Student: The target is a DUF3783 domain-containing protein from Clostridium, and the binder is a nanobody, numbered sequentially along its chain.

Target sequence: MVDKKVLLAYGLANKDLNILKTFNKEYIIVKDNMIGTKIENLINEVEILPSEKSIPKEKIILINGYSNKEVDVLIKIIRGAMGKRVIIAVITENSNSWTFDYLATEHLIKERDWYKKNNK

Starting nanobody: DVQLVESGGGSVQAGGSLRLSCAASGKTYIIRIMGWFRQAPGKEREGVAAGSRSDGSTYYADSVKGRFTVSLDNAENTVYLQMNSLKPEDTALYYCAAKYSSVSVNLAKGLYNYWGQGTQVTVSS

Here is the predicted structure of the unmutated complex.
């Protein structure tokens, strides 16, 4: 089931959520109370675990099940429509066993912030 | 910053082999994934192979599986591409690329942060 073509979206304001709806792609909205759930379970919409955890406010779109060429097209569309501040990543077998909050905090946000700090 | 310098390109006959190298310099500790892309005249740059400095995992384009091997020397901040059984369609400018995100070993060029200048590989029939 890791081959399911789907976008996981977190932290989009109403403007960006309306833009996402125009892409005509399958998507799942990851709500704050879902961030403790494994990525693979979010994708398959099973075993969604309630969570009281929080993560920094970021716009995150995770891409699952698309080819590399399709991902490059999606990146251009997302950045063109929502701007470059949206964190975009691809889900793999290694990352799909992580919880959303772990992926977001320990990899996406931390690694982006470390890159910005060191690339001045 | 980070700089990537490719070497090892050249001309070979079909069926031959070449080994490409790419040395990273500067703030190399921010790089998590290194890989290879290529661009033939009139075509878009496409992914060839990539590897993770973190867990050693690799990813290959279908067109090169079984013929090309990517490997990393983390102590020397260097990525290699061993190209065997070369075909005329492998003719291209080969680019080294790197990214700071460890989340996925992939060949989506839009996710790569650093790029080299390229080294030419020409395979004659």
């Amino acid at each position: 089931m890791v081959d399911k073509k789907v976008l996981l979206a977190y932290g989009l304001a109403n403007k960006d959520l309306n833009i996402l709806k125009t892409f005509n792609k399958e998507y799942i909205i990851v709500k704050d109370n879902m961030i403790g759930t494994k990525i693979e379970n979010l994708i398959n919409e099973v075993e969604i675990l309630p969570s009281e955890k929080s993560i920094p406010k970021e716009k995150i779109i995770l891409i699952n099940g698309y080819s590399n060429k399709e991902v490059d097209v999606l990146i251009k569309i997302i950045r063109g429509a929502m701007g470059k501040r949206v964190i975009i990543a691809v889900i793999t077998e290694n990352s799909n066993s992580w919880t959303f909050d772990y992926l977001a905090t320990e990899h996406l946000i931390k690694e982006r912030d470390w890159y910005k700090k060191n690339n001045k | 910053d980070v700089q990537l310098v490719e070497s090892g390109g050249g001309s070979v006959q079909a069926g031959g082999s070449l080994r490409l190298s790419c040395a990273a310099s500067g703030k190399t500790y921010i790089i998590r994934i290194m890989g290879w892309f290529r661009q033939a005249p009139g075509k878009e740059r496409e992914g060839v192979a990539a590897g993770s400095r973190s867990d050693g995992s690799t990813y290959y384009a279908d067109s090169v599986k079984g013929r090309f091997t990517v490997s990393l020397d983390n102590a020397e901040n260097t990525v290699y591409l061993q190209m065997n059984s070369l075909k005329p369609e492998d003719t291209a400018l080969y680019y080294c690329a790197a990214k700071y995100s460890s989340v996925s070993v992939n060949l989506a060029k839009g996710l790569y942060n650093y790029w080299g200048q390229g080294t030419q590989v020409t395979v004659s029939s």

Where do they meet?

Tutor: The site is mostly helical. The nanobody's CDR3 reaches from target N68, D72 and R79, across strand residue V90, to E111 and Y115. CDR1 rests against target W114 and N118. Every structure and binding effect here comes from computation rather than measurement. Each variant is compared with the template, the best design so far.

Student: What happens with Y to K at position 100?

Tutor: It ranks far worse. This CDR3 tyrosine lies against target E111, R112 and Y115, and a flexible lysine may be a poor substitute for its broad ring. The variant has no reliable pose, so its contacts are unknown.

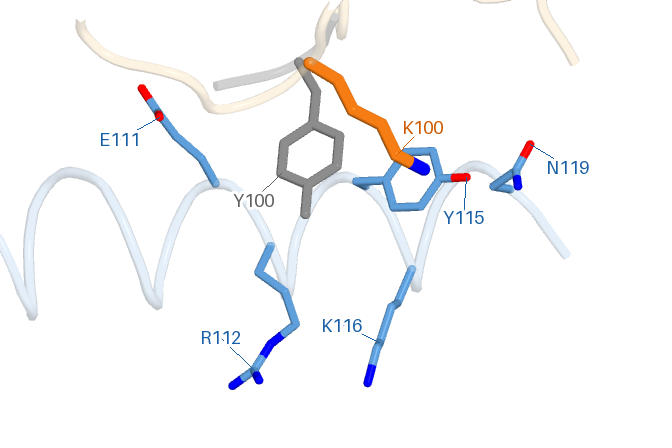
Y to K at position 100, overlaid on the template's pose near target E111, R112 and Y115, with the old side chain gray, the new orange and target residues blue. The close-ups each come from a single predicted structure, whose polar contacts are dashed; only those that persist from model to model count as bonds in the text.

Student: And R to K at position 32, with K to S at position 109?

Tutor: Predicted binding is stronger, and this becomes the template. In CDR1, R32 only grazes target E111 and W114, whereas K32 forms a salt bridge with E111. In CDR3, S109 keeps the backbone hydrogen bond to target D72 and adds one through its hydroxyl. Either swap could supply the gain.

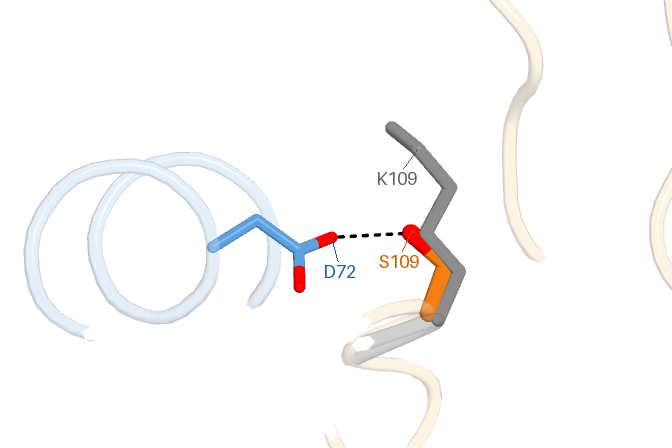
K to S at position 109, beside target D72.

Student: What about S to A at position 109?

Tutor: That ranks worse, so serine stays. Alanine keeps the backbone bond to target D72 but has no hydroxyl to offer its carboxylate. As the only swap, it suggests that the side-chain bond is useful.

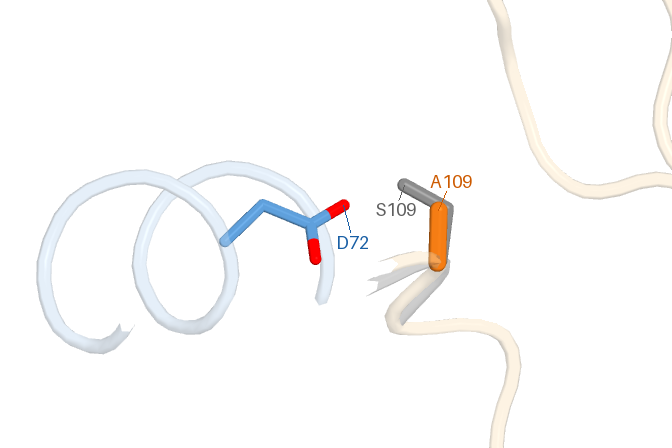
S to A at position 109, beside target D72.

Student: K to E at position 27, with N to G at position 106?

Tutor: Predicted binding is much weaker. Binder K27 rests on target N118 and bonds to its backbone, while E27 hardly reaches it. Glycine at 106 gives up faint contacts with target N68 and V90, and may loosen CDR3. The pose shifts, and binder K32 loses its salt bridge.

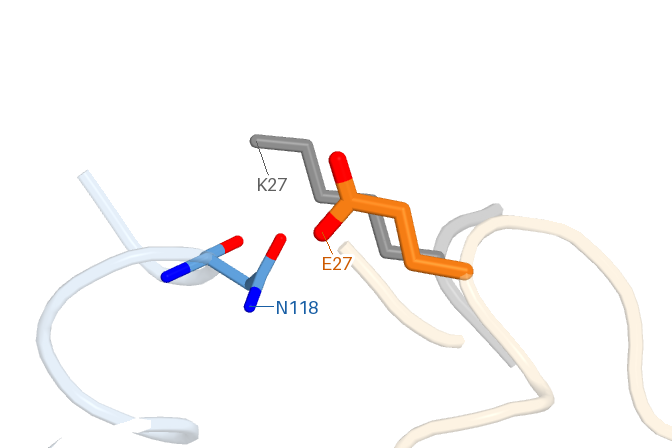
K to E at position 27, with target N118.

Student: How about N to L at position 106 and A to R at position 108?

Tutor: The pair ranks far worse. In the template, N106 brushes target N68 and V90, while A108 sits against target V71 and bonds to N68 through its backbone. Arginine may be too bulky there, but the variant cannot be placed with confidence.

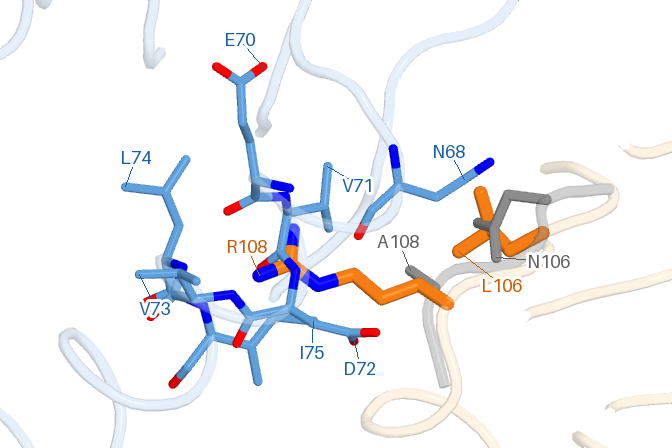
A to R at position 108 and N to L at position 106, overlaid on the template's pose near target N68, V71 and D72.

Student: I to R at position 30, plus S to M at position 104?

Tutor: This also ranks far worse. Binder I30 packs against target W114 and N118, and binder S104 against target V90. One swap puts charge on a hydrophobic contact and the other enlarges a small side chain. Either could interfere, though no dependable pose shows how.

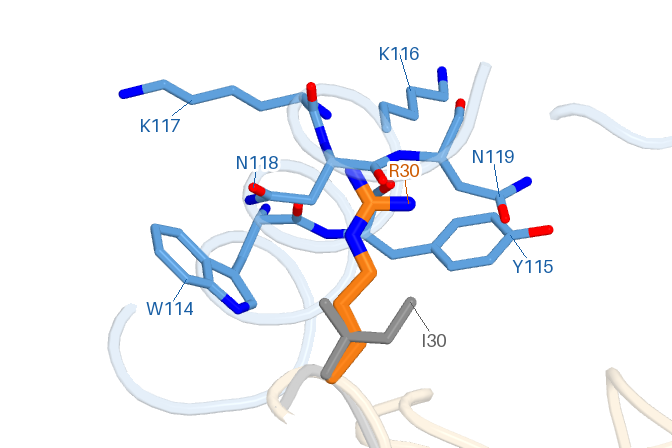
I to R at position 30, overlaid on the template's pose near target W114 and N118.

Student: What do S to Y at position 101 and A to G at position 108 do?

Tutor: They greatly weaken predicted binding and leave the pose uncertain. Binder S101 only skims target E111, but there may be no room for a ring. Glycine at 108 removes the methyl group that meets target V71 and could make the loop floppier.

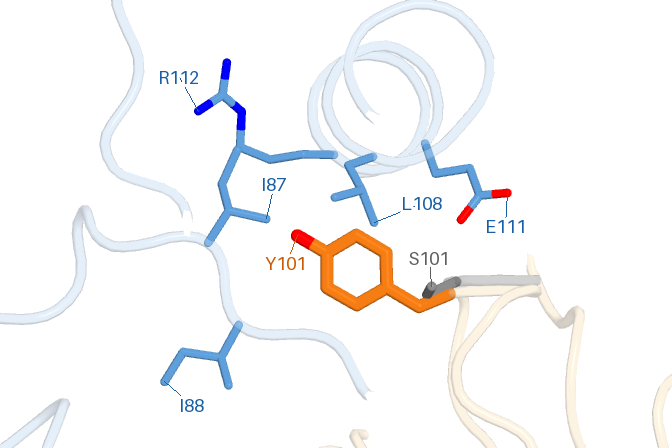
S to Y at position 101, with target I88, L108, E111 and R112.

Student: Y to F at position 29, together with Y to W at position 100?

Tutor: The variant ranks worse. Binder F29 still lies against target W114 and N118 but loses the hydrogen bond to N118. Binder W100 keeps the tyrosine's packing partners. Elsewhere, the K32 salt bridge breaks and binder Y114 leaves target Y115, so the larger ring may be displacing its neighbours.

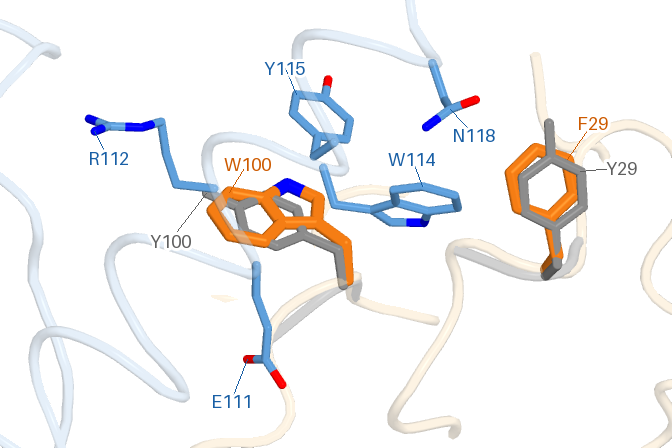
Y to W at position 100 and Y to F at position 29, with target E111, R112, W114, Y115 and N118.

Student: And S to R at position 104 with L to K at position 107?

Tutor: Predicted binding is far weaker, and no trustworthy pose emerges. In the template, S104 touches target V90, and L107 meets target N68 through packing and a backbone bond. Two long, positive side chains plausibly fit these uncharged contacts poorly.

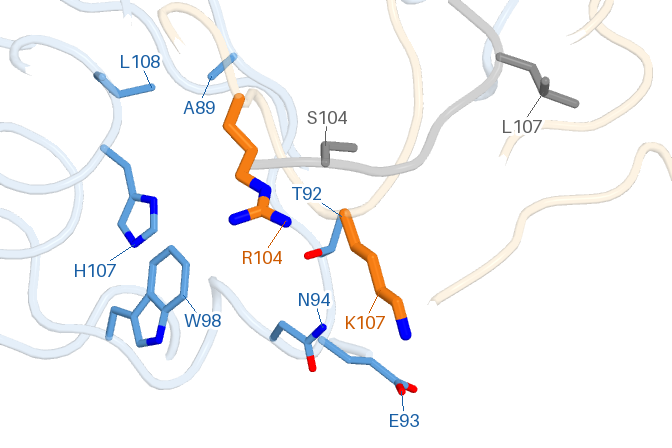
S to R at position 104 and L to K at position 107, overlaid on the template's pose near target A89, T92, E93 and L108.

Student: What about D to G at position 55?

Tutor: It ranks better and becomes the template. This CDR2 aspartate by now scarcely touches target N94, and glycine makes no lasting contact, so contacts don't explain the gain. Removing a charge or freeing the backbone might help.

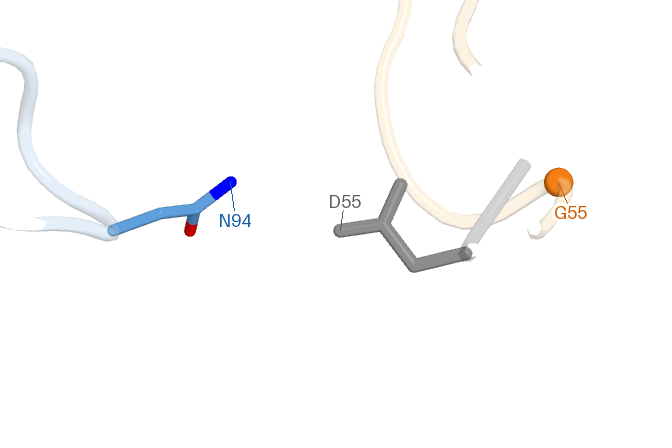
D to G at position 55, with target N94.

Student: K to M at position 27 and G to E at position 110?

Tutor: Together they rank far worse. Binder M27 still touches target N118 but loses the hydrogen bond. Binder E110 keeps the backbone bond to target D72, loses the one to R79, and gains packing on D72, I75 and K76, plus salt bridges with K76 and R79. However, the K32 salt bridge disappears, binder V103 leaves target H107, and binder L111 leaves target I88. The scattered losses apparently outweigh the local gains.

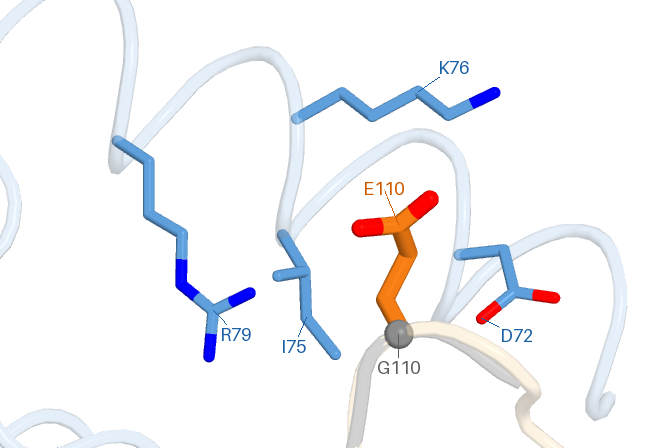
G to E at position 110, with target D72, I75, K76 and R79.

Student: How does Y to F at position 100 fare with S to R at position 109?

Tutor: Predicted binding is much weaker. Binder F100 retains the tyrosine's packing partners. R109 keeps its backbone bond to target D72 but lacks serine's side-chain bond, and brings positive charge near target K76, probably causing repulsion. Binder I30 also leaves target W114, and the K32 salt bridge is lost.

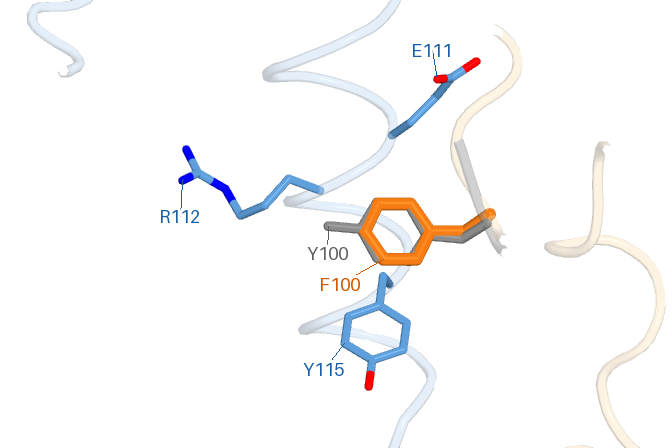
Y to F at position 100, with target E111, R112 and Y115.

Student: S to K at position 102, with N to Q at position 106?

Tutor: That ranks worse. Binder S102 hydrogen-bonds to target H107 and E111, whereas lysine keeps only the backbone bond to E111. Binder Q106 merely brushes target N68. Nearby, binder S101 gains a bond to E111, S104 moves from target V90 to T92, and K32 loses its salt bridge. A small hydroxyl seems to suit this polar network better.

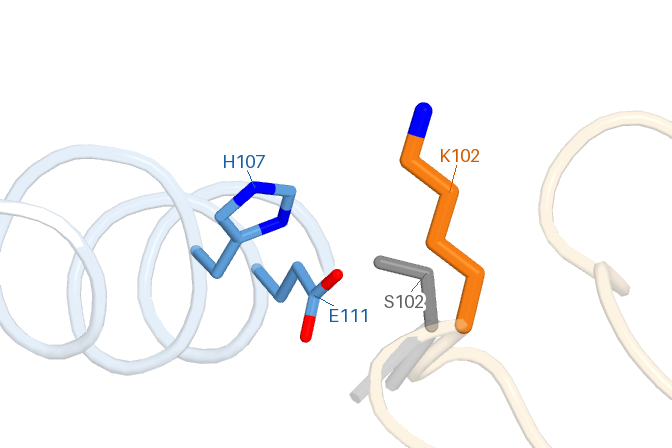
S to K at position 102, with target H107 and E111.

Student: And I to P at position 30 with Y to G at position 100?

Tutor: It ranks far worse. Proline abandons target W114 and N118, and glycine retains only a trace of contact with target E111. Binder K27 and Y29 lose their bonds to N118, and K27 its packing too. New contacts from binder S101 to target E111 and binder N113 to target Y115 apparently cannot compensate.

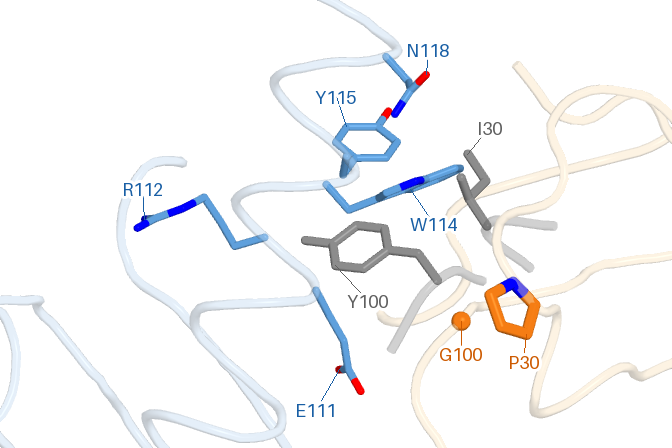
Y to G at position 100 and I to P at position 30, with target E111, R112, W114, Y115 and N118.

Student: G to W at position 110, plus Y to M at position 114?

Tutor: Predicted binding is far weaker, with no reliable placement. Binder G110 bonds through its backbone to target D72 and R79, a close approach that tryptophan may obstruct. Methionine removes the binder ring that rests on target Y115 and the hydroxyl that could explain the template's bond to target N119.

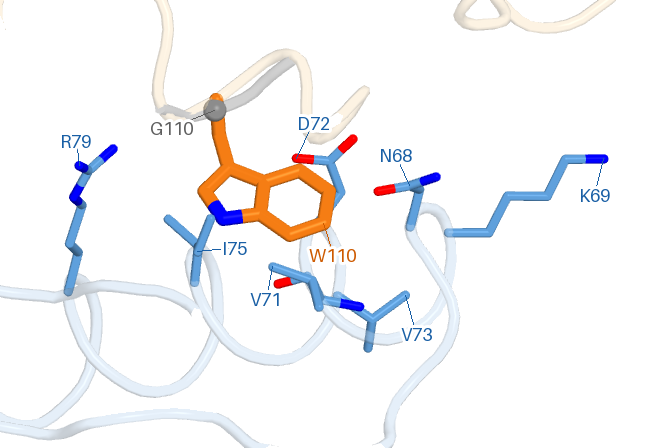
G to W at position 110, overlaid on the template's pose near target D72, I75 and R79.

Student: What about Y to F at position 29 with Y to W at position 114?

Tutor: This ranks better and becomes the template. Binder F29 keeps its packing on target W114 and N118, without the hydrogen bond. The binder's own W114 preserves the contact with target Y115 and the bond to N119, and adds packing against N119. Binder A108 loses its backbone bond to target N68. The broader ring at 114 may drive the gain, but neither swap appears alone.

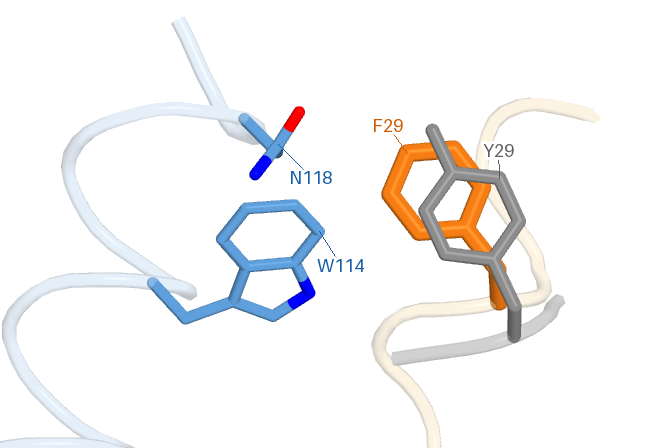
Y to F at position 29, with target W114 and N118.

Student: Which design is best overall?

Tutor: That one, which ranks far better than the start and has a confidently predicted interface. It carries F29, K32, G55, S109 and W114.

Final nanobody: DVQLVESGGGSVQAGGSLRLSCAASGKTFIIKIMGWFRQAPGKEREGVAAGSRSGGSTYYADSVKGRFTVSLDNAENTVYLQMNSLKPEDTALYYCAAKYSSVSVNLASGLYNWWGQGTQVTVSS

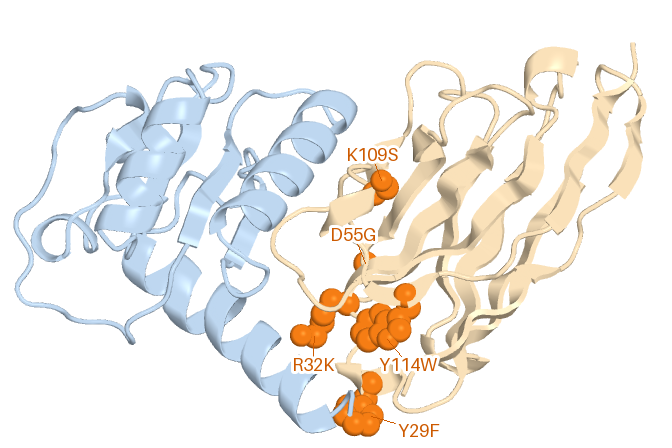
The final complex, with the target pale blue, the binder pale orange and side chains that differ from the start as orange spheres.

Student: So what does this target want from a binder?

Tutor: The predictions favor aromatic and hydrophobic packing along target E111 to N119: tyrosine at binder position 100, a broad ring at 114, and an aromatic residue at 29 beside I30. Binder K27 adds a bond to target N118, while binder V103 and L111 cover hydrophobic target residues, including L108 and I75.

They also favor well-placed partners for two acidic residues: binder K32 and S102 for target E111, and binder S109 and the G110 backbone for target D72. Glycine is preferred to aspartate at binder position 55.

Avoid losing the ring at 100 or the hydroxyl at 109. Long or bulky side chains at 101, 102, 104, 108 and 110 look unfavorable, as does positive charge near target K76, though that evidence comes from paired swaps. Check the whole interface after each swap, because several lower-ranking variants lose the K32 salt bridge without changing that residue.